User: The target is cell division protein BolA: MTSEEIEQLVQDSLDLAEVRVSLEGGHASVIAVSERFADMSRVKKQQLVYGPLKPMITSGELHAVSIKTYTPVEWQRQKKLGMLS

The starting nanobody, numbered sequentially along its chain: QVQLQESGGGLVQAGGSLRLSCAASERTSSILFLGWFRQAPGREREFLAQIFWKTGRAYYAESVKDRTTISRDNAKNTVYLEMNNLNADDTGIYFCAALVLDESNPGAWNEYWGQGTQVTVSS

Predicted complex (target, then binder):
């Protein structure tokens, strides 16, 4: 699978404001941005993004997934911090 | 609740093809994926393919993507699996599954499974 295919899968599943995926040796790092995360627990946000990816992990298509979730406001703040460092 | 009914299993000769159908009890905007899995005796259930219901975009396991097609018919609430060039390792029970958002718990997913249909590949 390519990072673009994983991005599309997550985007299809959740209709997110933004998705970014990096893929290194079967390890996918996912950034998901949506207002829907504002009122969710950390565990529920992880489960929501993980659910559509679960078949790929159980089949061995992916070895591991790391998920970071943000609201749009949190994501803009995160990007600003990265720019100032 | 989503109910799934598989059909199209049976005996197939090696080198032949299978064509399976999975009918969902009703069309619902809450169904995200319909997919196919299989299980051989003594082995874990294996993902084959799934389709994003809203757009028809398909996703395949690498091990079978070169000989497998998943498709849908929106009017019939049905997803199809076609697999070519069968061999003995393709023998097993083929399951249809749906991934559905939990209407009462928006951060959760529900999985619904059909009863399965047996496919046996003979030489």
């Amino acid at each position: 699978m390519t990072s673009e295919e994983i991005e599309q899968l997550v985007q299809d599943s959740l209709d997110l404001a933004e998705v970014r995926v990096s893929l290194e040796g079967g390890h996918a790092s996912v950034i998901a941005v949506s207002e829907r995360f504002a009122d969710m627990s950390r565990v529920k946000k992880q489960q929501l993004v993980y659910g559509p990816l679960k078949p790929m992990i159980t089949s061995g298509e992916l070895h591991a997934v790391s998920i970071k979730t943000y609201t749009p406001v949190e994501w803009q703040r995160q990007k600003k911090l990265g720019m100032l460092s | 609740q989503v109910q799934l009914q598989e059909s199209g299993g049976g005996l197939v000769q090696a080198g032949g093809s299978l064509r399976l159908s999975c009918a969902a009890s009703e069309r619902t905007s809450s169904i995200l994926f319909l997919g196919w899995f299989r299980q051989a005796p003594g082995r874990e259930r294996e993902f084959l393919a799934q389709i994003f219901w809203k757009t028809g975009r398909a996703y395949y396991a690498e091990s079978v993507k070169d000989r497998t097609t998943i498709s849908r018919d929106n009017a019939k609430n049905t997803v199809y699996l076609e697999m070519n060039n069968l061999n003995a390792d393709d023998t097993g029970i083929y399951f249809c599954a749906a991934l559905v958002l939990d209407e009462s718990n928006p951060g959760a997913w529900n999985e619904y499974w059909g009863q399965g249909t047996q496919v046996t590949v003979s030489s």

Expert: All structures and binding changes here are computed predictions, with no measurement to confirm them.

User: The first mutant pairs L32N in CDR1 with N105S in CDR3. Binder L32 grazes target S13, and binder N105 hydrogen-bonds to target K44. What is the predicted consequence for binding?

Expert: Enhanced binding is predicted, so this becomes the current lead. N32 still only grazes S13 and S105 has no lasting contact, but binder L101 now rests on target L48, and binder W109 on S13. Neither swap can be credited separately.

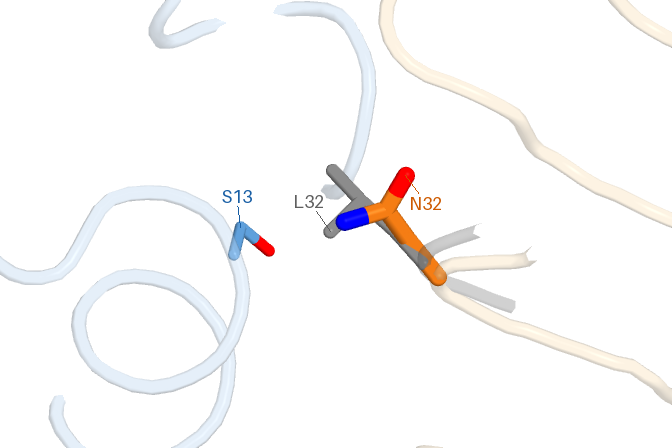
L32N beside target S13, with the old side chain gray, the new one orange and the target's residues blue. Here and below, any dashes link polar atoms that lie close in one sampled model; the text follows the consensus of the predictions, so the two can differ.

User: In CDR2, Y59 lies against target Q8 and L9, hydrogen-bonding to their backbones and to D12. Is Y59F expected to enhance or reduce affinity?

Expert: It is expected to reduce it. Phenylalanine keeps the packing but loses the hydrogen bonds, which suggests the tyrosine hydroxyl helps anchor the binder to this helix.

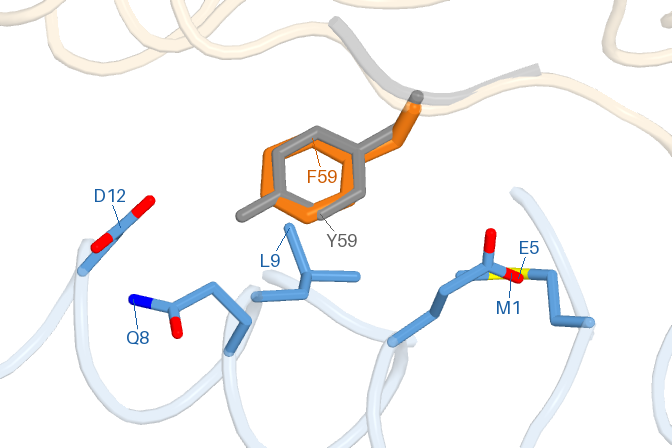
Y59F with target Q8, L9 and D12.

User: F33 in CDR1 sits against target L9 and S13. Up, down or flat for F33A?

Expert: Flat, by prediction, so the lead stays. Alanine makes no stable contact, but binder F52 picks up L9 and S13, and binder T55 meets target D12. These neighbours probably compensate for the missing ring.

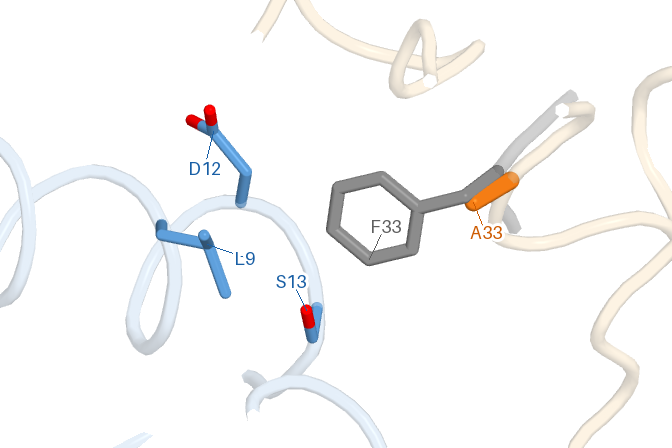
F33A with target L9, D12 and S13.

User: L101 in CDR3 rests on target L48. Does binding go down after L101Y?

Expert: No, it is predicted to stay level, and the swap is not kept. Tyrosine also rests on L48, so either side chain seems able to cover that hydrophobic spot.

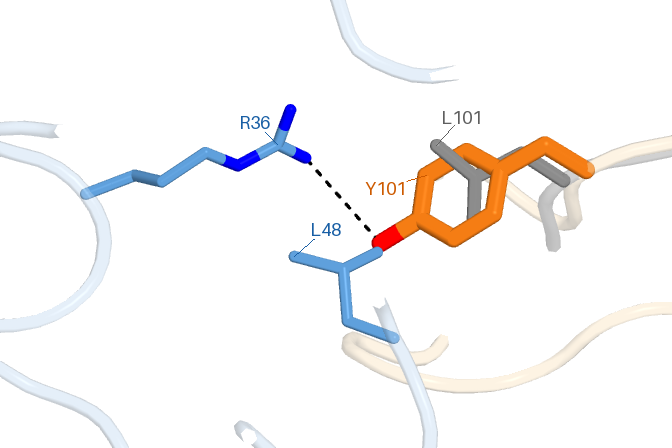
L101Y with target R36 and L48.

User: W109 in CDR3 contacts target S13, L14, G51 and P52, and hydrogen-bonds to the L48 backbone. How would you summarise the effect of W109L?

Expert: Greatly reduced binding is predicted. The mutant has no reliable modelled placement, so its contacts cannot be described. Leucine is smaller and has no side-chain hydrogen-bond donor, so it probably cannot replace the indole as an anchor.

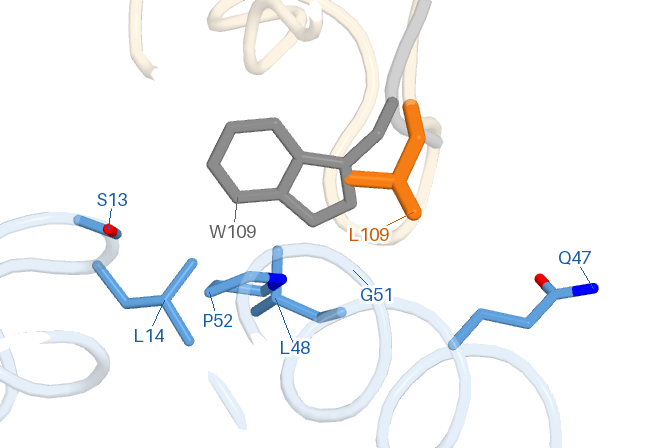
W109L with target L14, L48, G51 and P52.

User: R57 in CDR2 leans on target Q8 and forms a salt bridge with D12. Should R57K raise or lower affinity?

Expert: It is expected to lower it. Lysine only brushes Q8 and D12, and binder Y59 loses its bond to the target L9 backbone. Positive charge alone seems insufficient: arginine's longer reach and flat guanidinium group probably suit the carboxylate better.

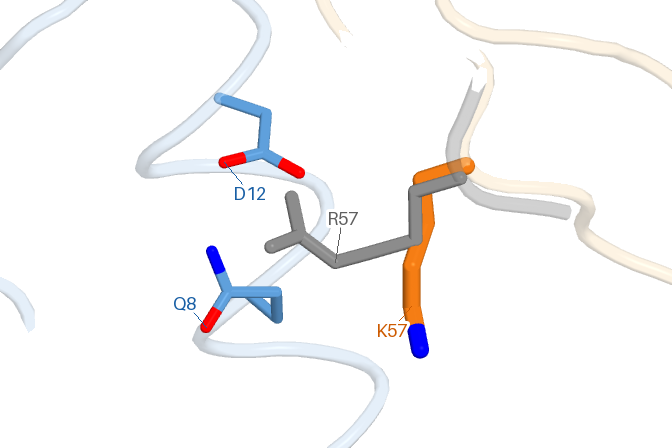
R57K with target Q8 and D12.

User: F52 in CDR2 presses against target D12. Is F52M up, down or flat?

Expert: Flat in the predictions, leaving the lead unchanged. Methionine keeps the D12 contact, so a long, flexible hydrophobic chain can apparently stand in for the ring.

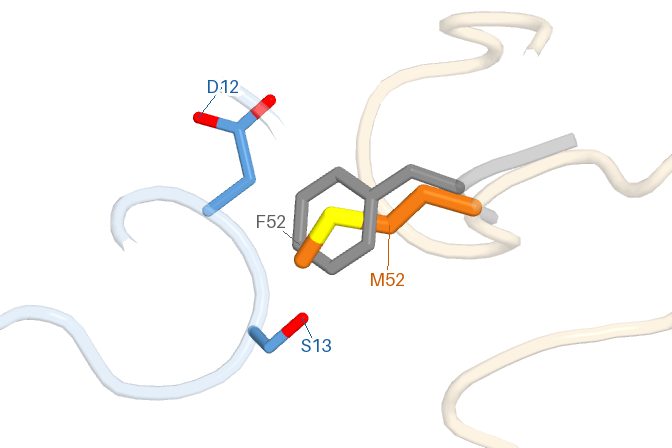
F52M with target D12 and S13.

User: Back to binder W109, with its packing from target S13 to P52 and its bond to the L48 backbone. Does W109Y weaken binding?

Expert: Yes, predicted binding falls sharply. Tyrosine keeps the backbone bond and contacts L48, G51 and P52, but misses S13 and L14, while binder L101 leaves L48. Since leucine also does badly, the site seems to need the full breadth of tryptophan's fused rings.

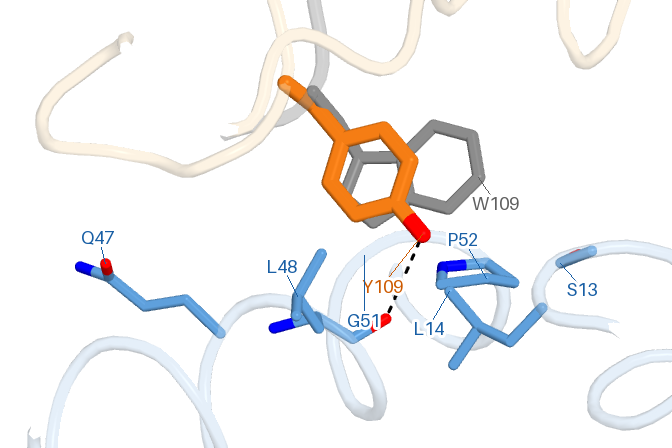
W109Y with target S13, L14, L48, G51 and P52.

User: What does R57Y do to binding, given that the binder's arginine touches target Q8 and pairs with D12?

Expert: Reduced binding is predicted. Tyrosine still lies against Q8 but cannot form the salt bridge. As with lysine, losing the pairing with D12 is the likely cost.

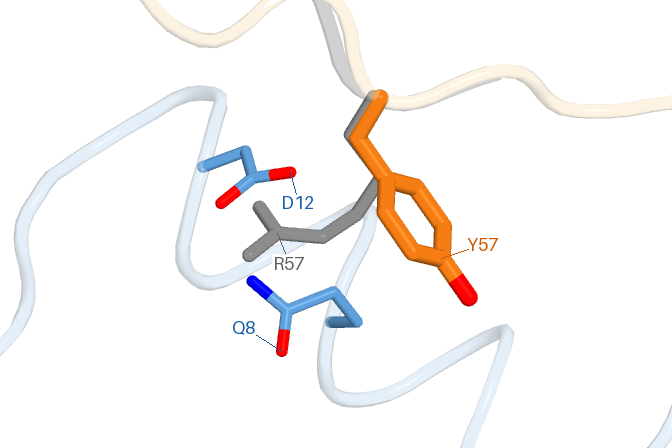
R57Y with target Q8 and D12.

User: Binder Y59 packs against target Q8 and L9, bonding to their backbones and to D12. Is Y59W expected to be affinity-enhancing or affinity-reducing?

Expert: It is expected to be neither, so tyrosine stays. Tryptophan spreads over target M1, E5, Q8, L9 and D12 and hydrogen-bonds to the E5 backbone. That wider cover and new bond may offset the lost bonds, whereas phenylalanine offers no replacement.

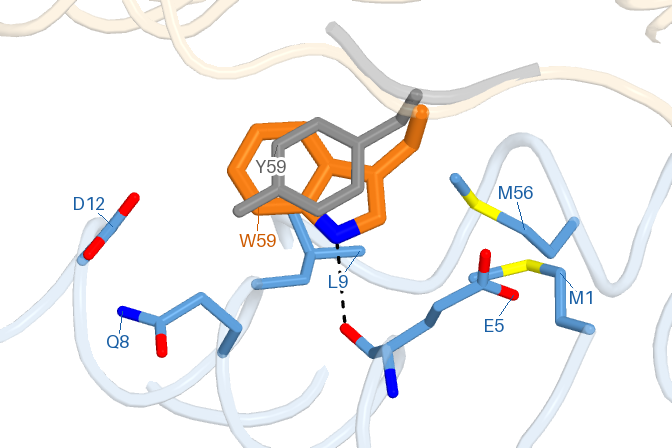
Y59W with target M1, E5, Q8, L9 and D12.

User: Take F33D, replacing the binder's ring beside target L9 and S13. Up, down or flat?

Expert: Down, as modelled. Aspartate finds no lasting partner, although binder N32 gains a hydrogen bond to S13. Alanine is tolerated here, so the likely problem is a negative charge near hydrophobic L9 and acidic D12 on the target.

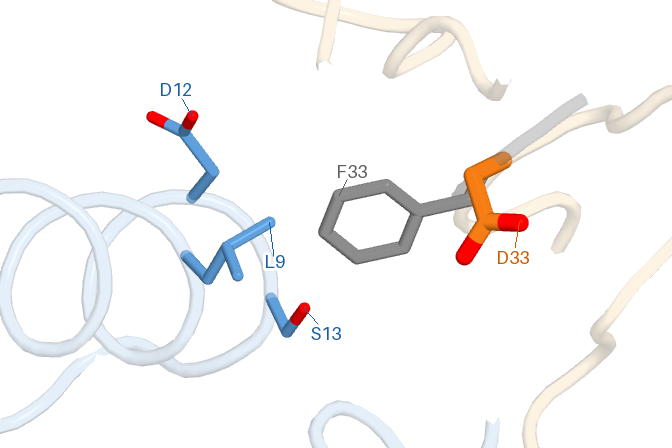
F33D with target L9, D12 and S13.

User: E111 in CDR3 forms a salt bridge with target K54. Does binding drop with E111D?

Expert: No, predicted binding stays level, and the lead is unchanged. The shorter aspartate loses the bridge, which suggests that this pair contributes little, as is common for salt bridges exposed to water.

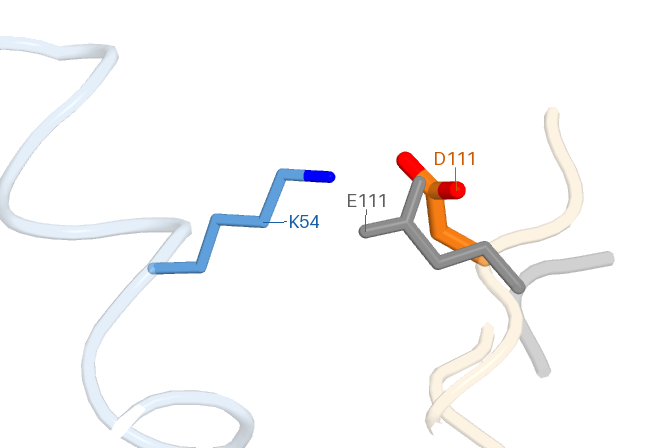
E111D with target K54.

User: L99 in CDR3 only skims target G51 and P52. What is the consequence of L99D?

Expert: Much weaker binding is predicted. Aspartate makes no stable contact, and binder F47 loses target M56, though CDR2 gains some packing. A carboxylate here would probably be partly shielded from water with no positive partner, and it cannot donate a hydrogen bond to a backbone carbonyl.

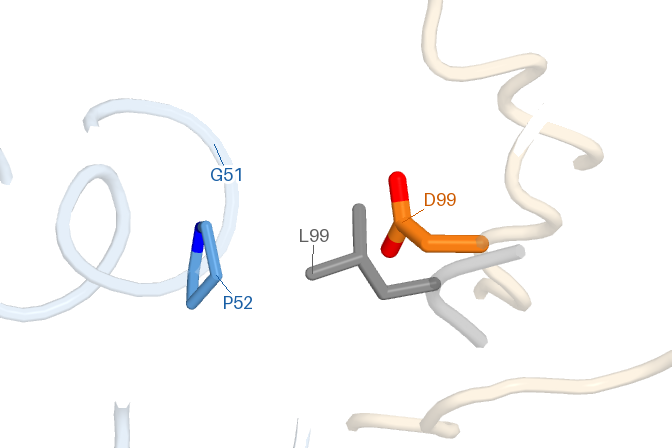
L99D with target G51 and P52.

User: Is E111W, which replaces the binder's salt-bridge partner for target K54, expected to help or hurt affinity?

Expert: Neither is expected, so glutamate stays. Tryptophan settles against target P55 instead. Together with the aspartate mutant, this suggests a tolerant position where the bridge is optional.

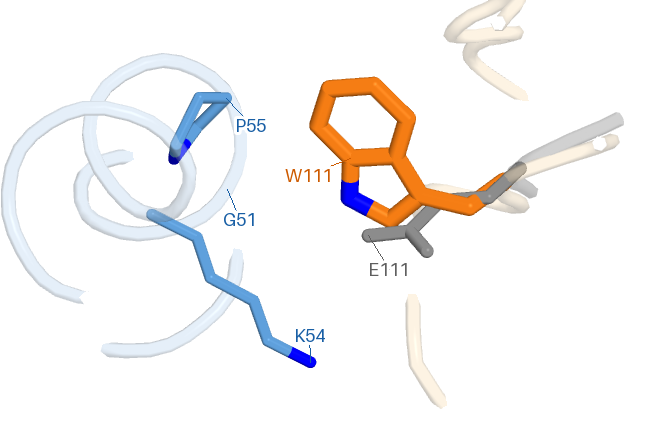
E111W with target G51, K54 and P55.

User: G107 in CDR3 lightly touches target M40, K44, Q47 and L48. Which way does G107S go: up, down or flat?

Expert: Up, by prediction, and it joins the current lead. Serine itself only brushes Q47. However, binder E103 gains a salt bridge with target R36, and binder E103 and S105 make backbone hydrogen bonds with K44, while L101 leaves L48. Replacing flexible glycine may favor a loop shape that presents those residues better.

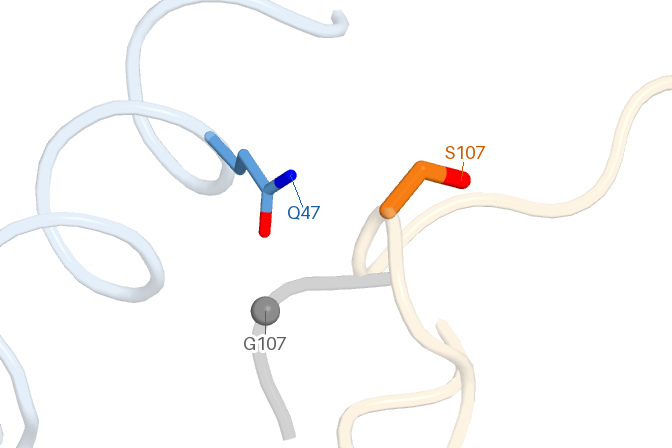
G107S with target Q47, the old binder laid onto the new pose.

User: Next, R57Y comes with S105L. Binder R57 touches target Q8 and pairs with D12, while binder S105 has a backbone hydrogen bond with K44. Does binding go down?

Expert: Yes, it is predicted to go down. Y57 only skims Q8 and D12, while L105 keeps the backbone bond. Binder A108 gains contact with K44, and binder P106 loses a backbone bond with target Q47. R57Y alone is unfavorable on the earlier lead, so the lost bridge is a plausible cause, but the effect of S105L is not isolated.

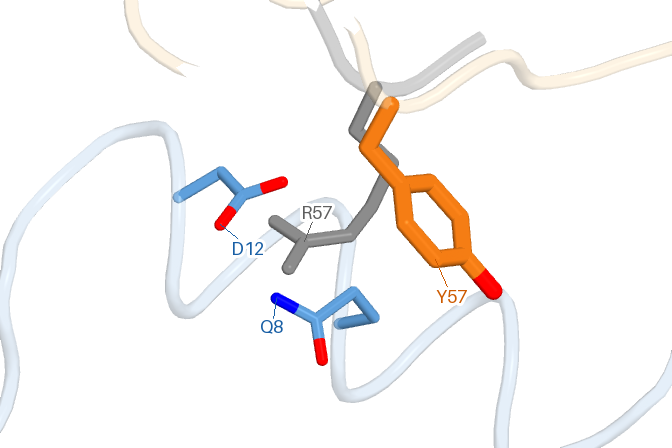
R57Y with target Q8 and D12.

User: Binder L99 still makes only glancing contact with target G51 and P52. How does L99Q affect binding?

Expert: Enhanced binding is predicted, making this the current lead. Glutamine hydrogen-bonds to the G51 backbone. Binder N32 now bonds to target S13, and binder F33 shifts from L9 and S13 to P55. A neutral amide can donate a hydrogen bond without burying a charge, which probably explains its advantage over both leucine and aspartate.

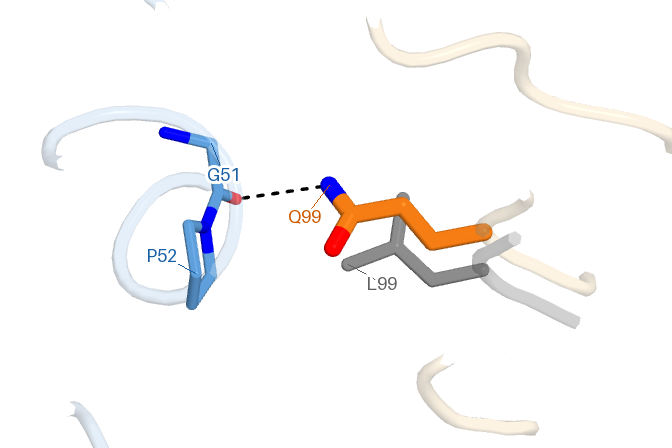
L99Q with target G51 and P52.

User: In this lead, binder F52 contacts target L9, D12, S13 and P52. Is F52V expected to enhance or reduce affinity?

Expert: It is expected to reduce it greatly. Valine touches only D12, while binder N32 loses S13 and binder F33 loses P55. Methionine is tolerated on an earlier lead, so short, branched valine probably lacks the reach to fill this space.

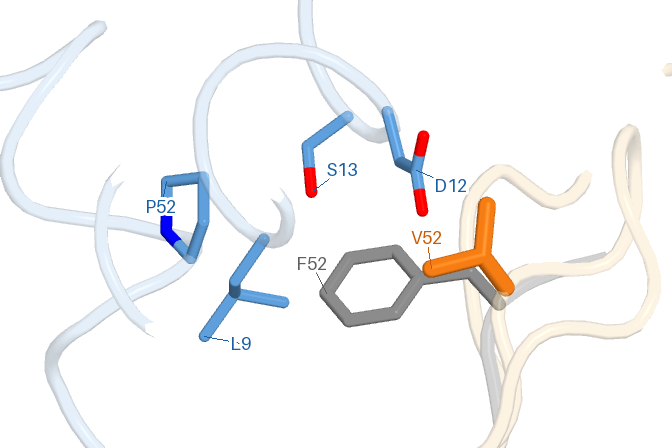
F52V with target L9, D12, S13 and P52.

User: L34 in CDR1 has no lasting contact with the target. Up, down or flat for L34I?

Expert: Up in the predictions, so the swap is kept. Isoleucine has no lasting target contact either. Binder Q99 adds packing against target G51, and the backbone bonds of binder E103 and S105 with K44 reappear, while S107 loses contact with K44. The effect is presumably indirect, perhaps through packing inside the nanobody, but the contacts do not establish a cause.

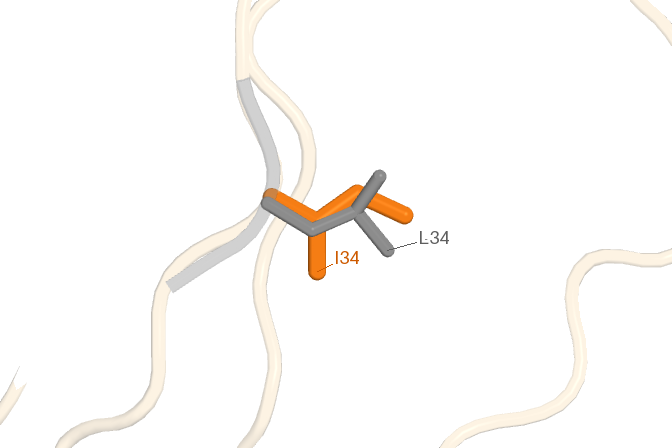
L34I, with no target residue close enough to be drawn.

User: Which design is best overall?

Expert: The current lead, carrying L32N, L34I, L99Q, N105S and G107S. It is predicted to bind far better than the start, and its interface is modelled with confidence.

Its sequence: QVQLQESGGGLVQAGGSLRLSCAASERTSSINFIGWFRQAPGREREFLAQIFWKTGRAYYAESVKDRTTISRDNAKNTVYLEMNNLNADDTGIYFCAAQVLDESSPSAWNEYWGQGTQVTVSS

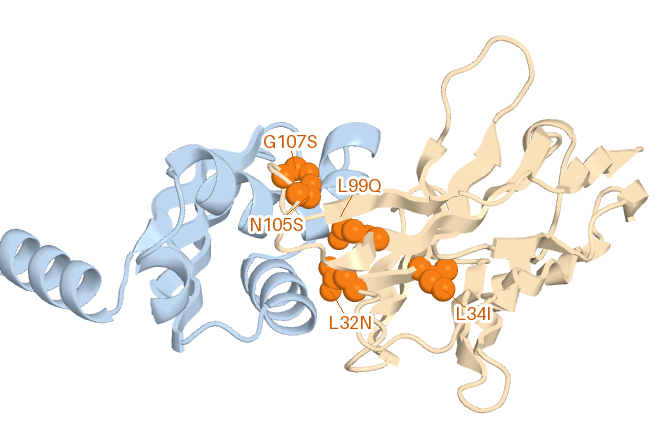
The whole final complex, with the target pale blue, the binder pale orange and the side chains that differ from the start as orange spheres.

User: What does this target want from a binder?

Expert: The predictions favor a firm hold on two helical patches. One, around target L48, G51 and P52 with L14 alongside, wants tryptophan at binder 109 for broad packing and backbone hydrogen bonding. It also suits a neutral donor, glutamine, at binder 99.

The other patch, target Q8, L9, D12 and S13, favors arginine at binder 57 to pair with D12. It suits an aromatic hydrogen-bond donor at binder 59, tyrosine or tryptophan, and a long or large hydrophobic side chain at 52.

In support, the predictions favor binder S107, which may shape CDR3 toward target R36 and K44, and binder I34, which seems to act indirectly. Binder positions 101 and 111 tolerate the swaps tried.

The predictions argue against shrinking binder W109, replacing R57 with lysine or tyrosine, stripping the hydroxyl from Y59, putting valine at 52, or placing aspartate at 33 or 99.